Fitting a nanobody to a Mycobacteroides NlpC/P60 domain

A cysteine, set among tryptophan, histidine and acidic side chains, marked this site on an NlpC/P60 domain-containing protein from Mycobacteroides. The binder was a nanobody of 120 residues. Every structure here, and every gain, loss or tie, was estimated by computation rather than measured.

Target: MAAVGSVGGGGGGGGPLSGDLQSRLDQFVSQTAGKVEYAWGGGHDPNRPGMSQGVHDYGVADSFGDYKKQGVDCSGFTRWAYSAVTGNDVLGASTSQSQYSSGSSVSAPRSMDLAFPPSAFSGNGGPHHVQLYVGNGMIAEAPESGQTVRVRPVTPGTVFRRFLSEAA

Starting nanobody: EVQLAESGGGLVEPGGSLRLSCAASGRTFGIYAMGWGRQAPGKQRELVATITSGGRTAYVDSVKGRFTISRDNAKNTVYLQMNSLKPEDTAVYYCNAVLGDDSYWYEESWGQGTQVTVSS

Here is the predicted structure of the unmutated complex.
Amino acid sequence: MAAVGSVGGGGGGGGPLSGDLQSRLDQFVSQTAGKVEYAWGGGHDPNRPGMSQGVHDYGVADSFGDYKKQGVDCSGFTRWAYSAVTGNDVLGASTSQSQYSSGSSVSAPRSMDLAFPPSAFSGNGGPHHVQLYVGNGMIAEAPESGQTVRVRPVTPGTVFRRFLSEAA
Amino acid sequence: EVQLAESGGGLVEPGGSLRLSCAASGRTFGIYAMGWGRQAPGKQRELVATITSGGRTAYVDSVKGRFTISRDNAKNTVYLQMNSLKPEDTAVYYCNAVLGDDSYWYEESWGQGTQVTVSS
């Protein structure tokens, strides 16, 4: 067993999920952070969530070799997390924009809520990035080509969308 | 939408250097991944150098060690320093900007291009 390090820090309002779901989320984060690569197009297989081979963008992602990698993009990661933690493909092969529009708005985050930092809204047509709230003021994300899944503090101004009922 | 304007192209002898600039307007520059593509006559456009919003760079093999991409977020400008130029580098060079880390919901813009000619 690796040395025990907690992903810590106080968060805003919403507390953790039920202990069982929070334990599954913690395990999923432990298995992916620093280990799973961001890959353009990854995680969008219509029939199954999880890592997939990246696709060509003929741009930045190609320059980092994403089409040769097994990984996830930002919305592929959140989809995978939902499948791994809940046992169901709740989000499907969806985009950050559709994940934003489909979830319930909440004022205080709870683990598994989707997180959308202010920078995600700088373009047109809704957000171009999505993160996963994992508790204690922290998010997990597949951030961009050339990096792996990572855990970071929530950015001020981040908005949240909820997909799980309180009874889950 | 971001608007992109390239400058700095011209005629140069083999072995010479040029510095291309791309000014971006319309949106906060620092969140864009930026790149330089080139299109030689009769060929498809290829992206040759990229720089992420966080400053990480990547290059195609044919320009590694000769070209350097950089960005100045305060000036909303991306640069391509081209050294040891070869006739094969002759092309129209285009600035590229990409917003988003969702492969199926992102924005992309290309500039109008600037001609680089490396003549013997």

Numbering ran sequentially along each chain, without an antibody scheme. A script made replacements in the best nanobody so far, the incumbent. Replaced residues belonged to the nanobody, and their partners to the target.

Design 1. p.Trp105Tyr/p.Glu107Leu changed two CDR3 residues. Trp105 had lain against Thr95, Gln97, Gly125 and His128, while Glu107 hydrogen-bonded to His128 and the Asn124 backbone. The design scored far below the incumbent and had no reliable placement. A smaller ring or the lost carboxylate could have been responsible.

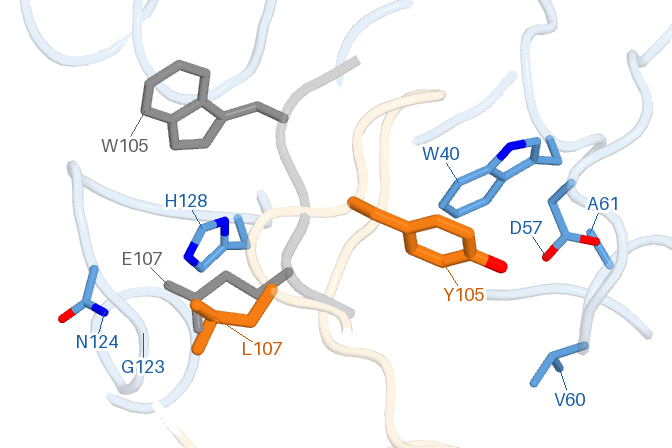
p.Trp105Tyr/p.Glu107Leu laid onto the earlier pose, with old side chains gray, new ones orange and target residues, including Asn124 and His128, blue. Throughout, dashed lines are the polar contacts of just the one model drawn; the description keeps to bonds found in a majority of the models.

Design 2. p.Thr50Val/p.Glu107Pro replaced Glu107 along with CDR2's Thr50, which touched Val60 and hydrogen-bonded to Ser63. The pair came out far behind in the prediction, with its position uncertain. Valine lacks threonine's hydroxyl and proline constrains the backbone, so either may have hurt.

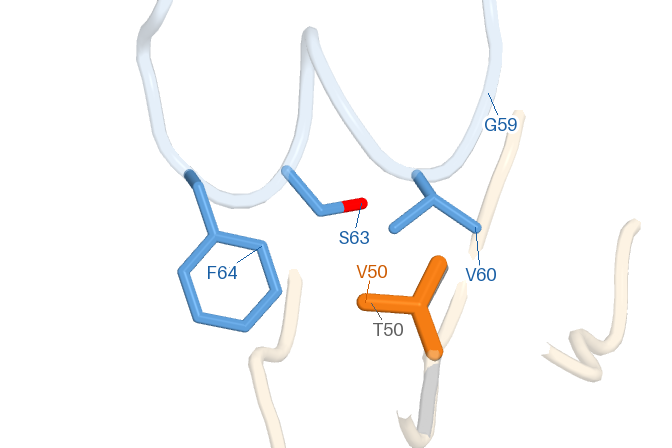
p.Thr50Val on the earlier pose, near Val60, Ser63 and Phe64.

Design 3. p.Tyr104Asp exchanged a CDR3 ring resting on His44 for a short acid. The modelled interaction got much weaker, and no dependable pose emerged. Lost ring packing, or added negative charge near the target's Asp73, might explain it.

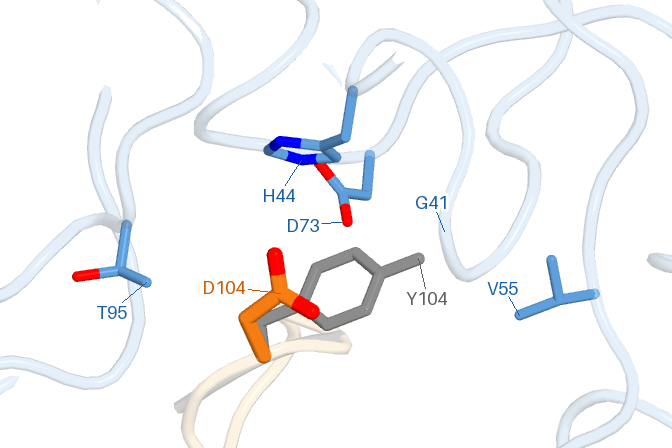
p.Tyr104Asp near His44, Asp73 and Thr95.

Design 4. p.Asp102Leu/p.Tyr104Gln removed that same ring and a CDR3 aspartate that sat near Asp73 and hydrogen-bonded to Ser75, Ser96 and the His128 backbone. This design scored far lower and could not be placed with confidence. Leucine cannot accept bonds from serine hydroxyls, though the missing tyrosine may also have mattered.

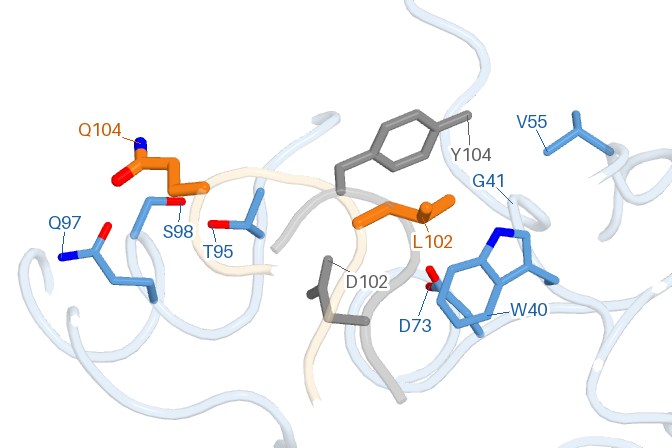
p.Asp102Leu/p.Tyr104Gln on the earlier pose, near Trp40, Asp73 and Thr95.

Design 5. p.Arg27Ser/p.Tyr104His put a smaller ring in place of the one on His44 and shortened CDR1's Arg27, which had hydrogen-bonded to Asn124 and the Ser122 backbone. It came out behind in the prediction. With the pose uncertain, contacts could not explain why, and the starting nanobody remained the incumbent.

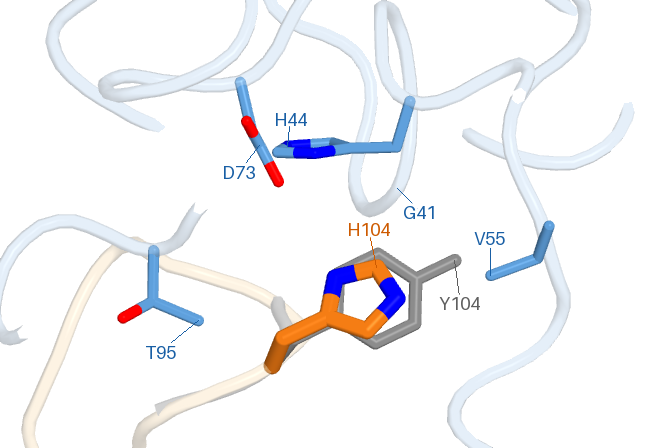
p.Tyr104His near His44, Val55 and Asp73.

Design 6. p.Asp101Arg/p.Ser103Arg added positive charge to CDR3. Asp101 had bonded to Tyr38, His128 and His129 while sitting near the like-charged Glu144; Ser103 had touched Trp40 and bonded to Gly41 and Asp73. The modelled interaction got stronger, and both replacements were kept. Arg101 bonded to the Pro143 backbone and formed a salt bridge with Glu144, which the nanobody's Arg56 gave up. Arg103 lay along Trp40, Gly41 and Val55. Turning repulsion into attraction plausibly helped, although this design could not divide the credit.

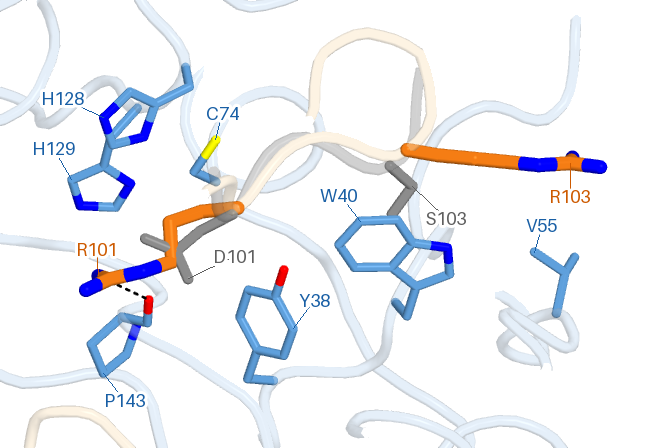
p.Asp101Arg/p.Ser103Arg among Tyr38, Trp40, Cys74 and Pro143.

Design 7. p.Tyr106Arg replaced a CDR3 ring that leaned on Trp40. It scored above the incumbent and took its place. Arg106 reached Asp57, making a salt bridge and a hydrogen bond to its backbone, while the nanobody's residues 101 to 103 gained contacts with Asp73 and Cys74. Pairing with another target acid was the likely benefit.

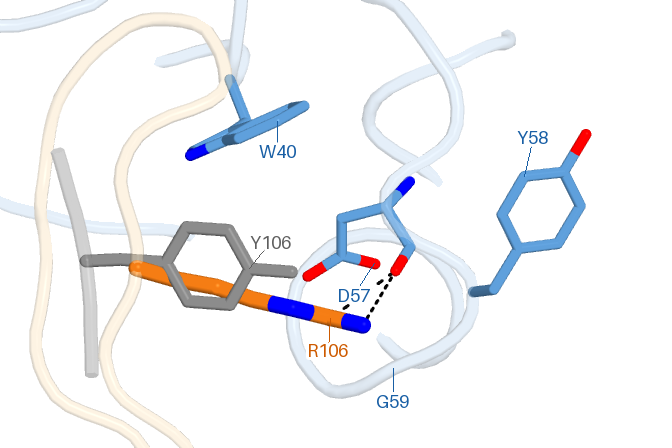
p.Tyr106Arg near Trp40 and Asp57.

Design 8. p.Ala58Thr enlarged a CDR2 residue that sat against Ser63 and Phe64. The prediction came out about level, so alanine stayed. Threonine kept both contacts and added a hydrogen bond to Ser63, which perhaps only repaid the cost of displacing water.

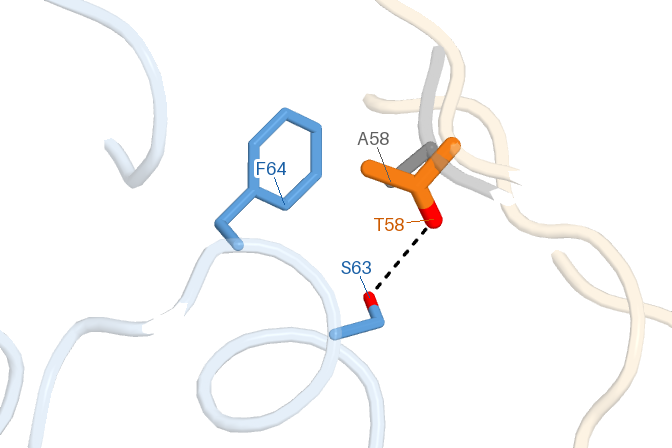
p.Ala58Thr beside Ser63 and Phe64.

Design 9. p.Ile31Phe/p.Leu99Phe introduced two aromatic rings. Ile31, in CDR1, had touched Ser119 and Ser122, and Leu99, in CDR3, had touched His128. The pair came out ahead in the prediction and became the incumbent. Phe31 covered Ser119, Ala120 and His129, while Phe99 met Ala120, Phe121, Ser122 and His128. Broader packing probably helped, through either ring or both.

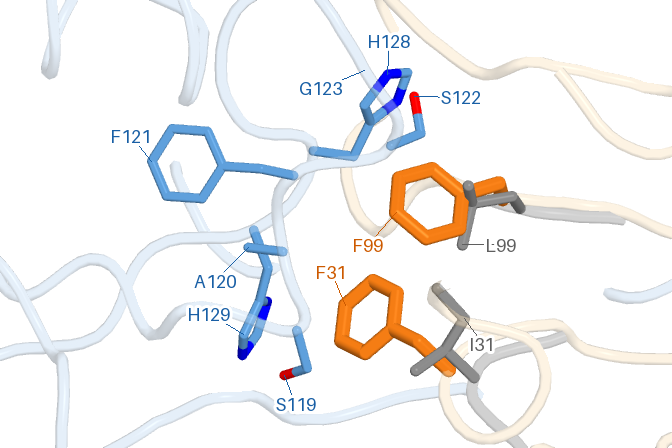
p.Ile31Phe/p.Leu99Phe near Ser119, Ala120, Phe121, His128 and His129.

Design 10. p.Phe31Ile restored the original residue in place of the ring on Ser119, Ala120 and His129. The modelled interaction got weaker, so Phe31 stayed. Isoleucine touched only Ser119 and Ser122, suggesting that the ring's reach toward Ala120 and His129 mattered.

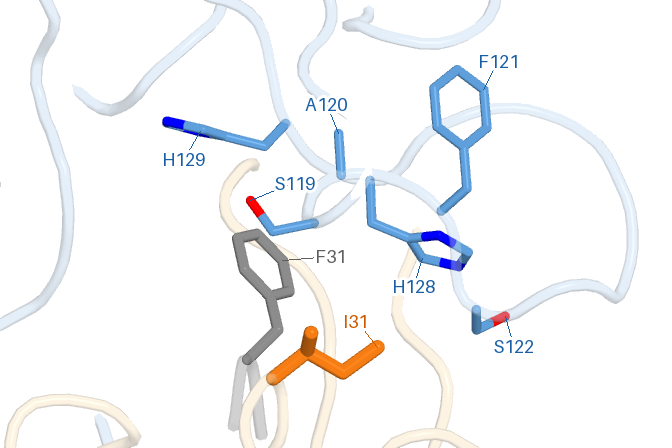
p.Phe31Ile near Ser119, Ala120, Ser122 and His129.

Design 11. p.Asp102Leu/p.Glu107Gln neutralized two acids. Asp102 had hydrogen-bonded to Ser75 and Ser96, and Glu107 had bonded to Ser122 and rested on His128. The design scored far below the incumbent, without a trustworthy pose. As in design 4, stripping the serines of their partner was a plausible cause, but again a second replacement came with it.

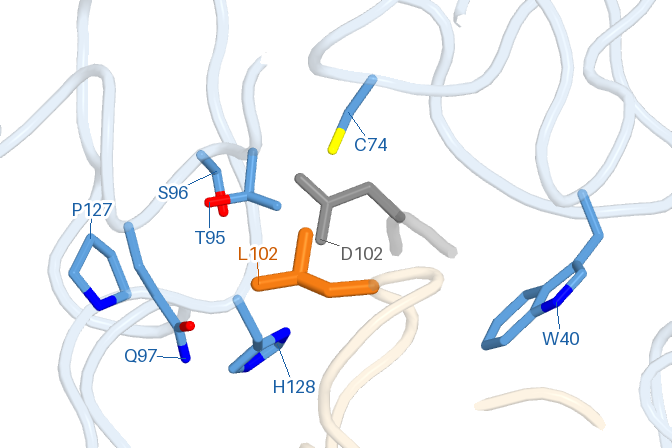
p.Asp102Leu near Cys74, Ser96 and His128.

Design 12. p.Phe31Leu/p.Asn96His changed the ring on Ser119, Ala120 and His129, plus an asparagine at the base of CDR3 that only grazed Val60. It came out far behind in the prediction. Leu31 reached just Ser119, His96 found no lasting partner, and the nanobody's Arg101 lost contact with Cys74. Reduced packing fitted design 10, though the histidine may also have disturbed the loop.

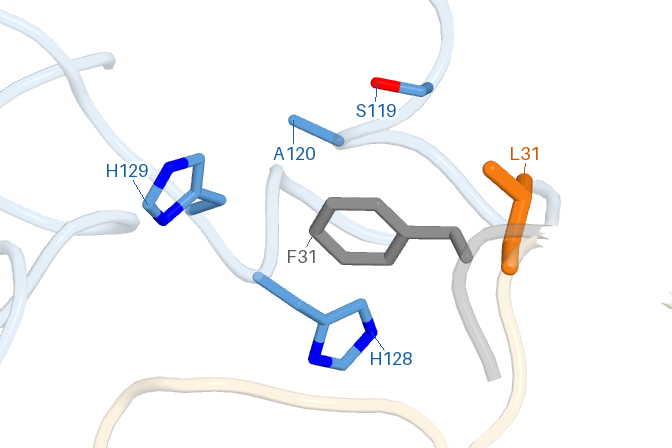
p.Phe31Leu near Ser119, Ala120 and His129.

Design 13. p.Ala58Thr revisited the alanine against Ser63 and Phe64, now with both phenylalanines present. It scored about even with the incumbent and was not kept. The hydrogen bond to Ser63 reappeared, again with no evident benefit.

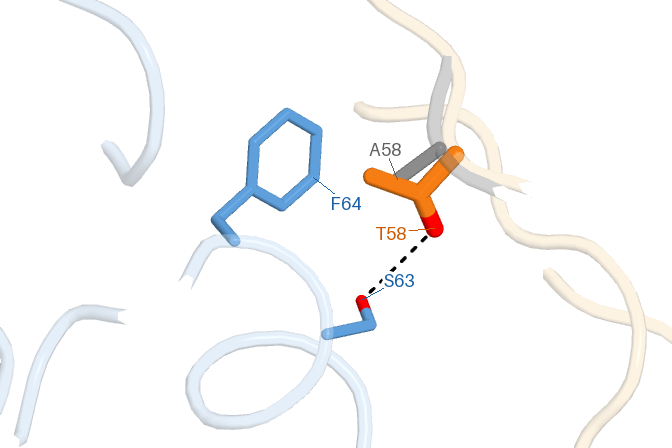
p.Ala58Thr next to Ser63 and Phe64.

Design 14. p.Arg101Tyr/p.Arg106Tyr put rings in place of the arginines paired with Glu144 and Asp57. The modelled interaction became much weaker, and the pose was unresolved. Tyrosine cannot form either salt bridge, which probably contributed, although crowding at position 101 was also possible.

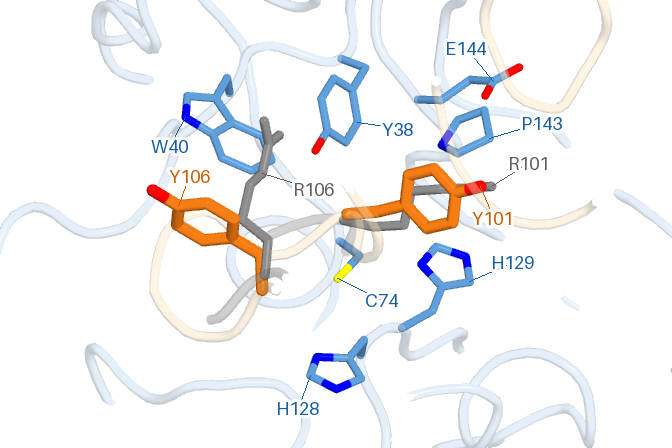
p.Arg101Tyr/p.Arg106Tyr near Trp40, His129, Pro143 and Glu144.

Design 15. p.Phe99Leu returned leucine to the position that contacted Ala120, Phe121, Ser122 and His128. It scored above the incumbent and was carried forward. Leucine touched only Ser122 and His128, but in the nanobody's CDR3, Arg101 gained packing on His128, Asp102 a bond to Trp40, and Trp105 contact with Asn124. The smaller side chain may have let the loop settle. With design 10, this pointed to Phe31 as the source of design 9's gain.

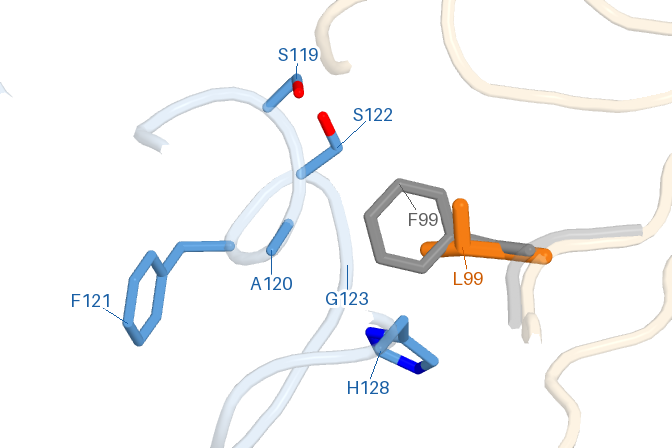
p.Phe99Leu near Ala120, Phe121, Ser122 and His128.

Design 16. p.Arg101Ala cut back the side chain that bonded to Pro143 and paired with Glu144. The design came out far behind in the prediction. Alanine kept the backbone bonds to Tyr38, Cys74 and His128 but reached neither Pro143 nor Glu144, and the nanobody's Phe31 slipped off Ala120 and His129. Arginine's length and charge evidently supplied something the backbone could not.

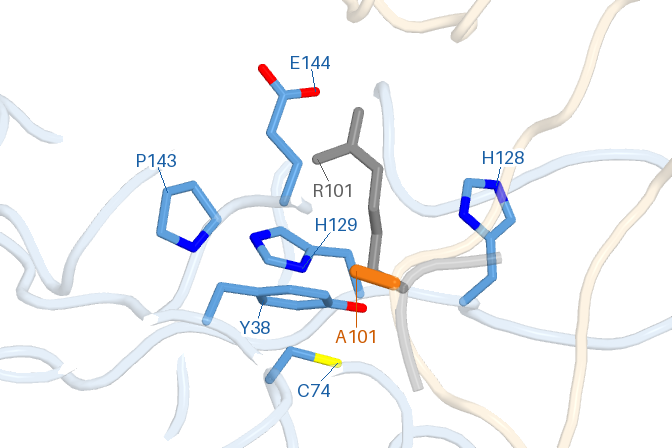
p.Arg101Ala among Tyr38, Cys74, Pro143 and Glu144.

Design 17. p.Phe31Val put a small branched residue where the ring met Ser119, Ala120 and His129. The modelled interaction weakened. Valine touched Ser119 alone, and the nanobody's Arg101 lost its salt bridge to Glu144. Like isoleucine and leucine, valine seemed too small to span this patch.

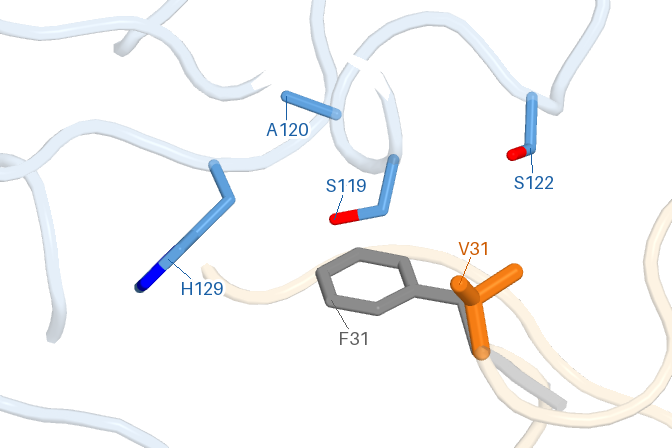
p.Phe31Val near Ser119, Ala120 and His129.

Design 15 was the overall best, carrying p.Ile31Phe/p.Asp101Arg/p.Ser103Arg/p.Tyr106Arg. It scored far above the starting nanobody, and its interface was predicted with confidence.

Final nanobody: EVQLAESGGGLVEPGGSLRLSCAASGRTFGFYAMGWGRQAPGKQRELVATITSGGRTAYVDSVKGRFTISRDNAKNTVYLQMNSLKPEDTAVYYCNAVLGRDRYWREESWGQGTQVTVSS

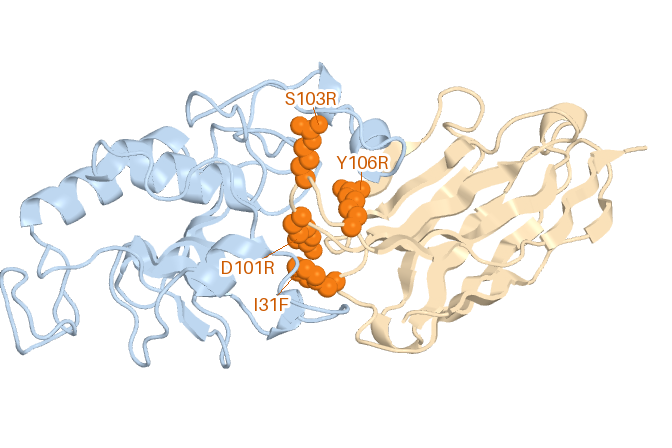
The final complex, with the target pale blue, the nanobody pale orange and side chains that differ from the start as orange spheres.

For this target, the predictions favored a CDR3 that answered the site's acids with arginine: at 101 for Glu144 and at 106 for Asp57. Arg103 lay on Trp40, but its own contribution was never isolated. They also favored phenylalanine at nanobody position 31, spanning Ser119, Ala120 and His129, and leucine over phenylalanine at 99 beside it. Threonine at 58 offered nothing over alanine.

The predictions further favored keeping the nanobody's Tyr104 and, less certainly, Asp102 for the target's serines and Trp105 and Glu107 around His128, since those three were only changed in pairs. The choices to avoid were a short or uncharged side chain at 101, a smaller aliphatic one at 31 and an aspartate at 104.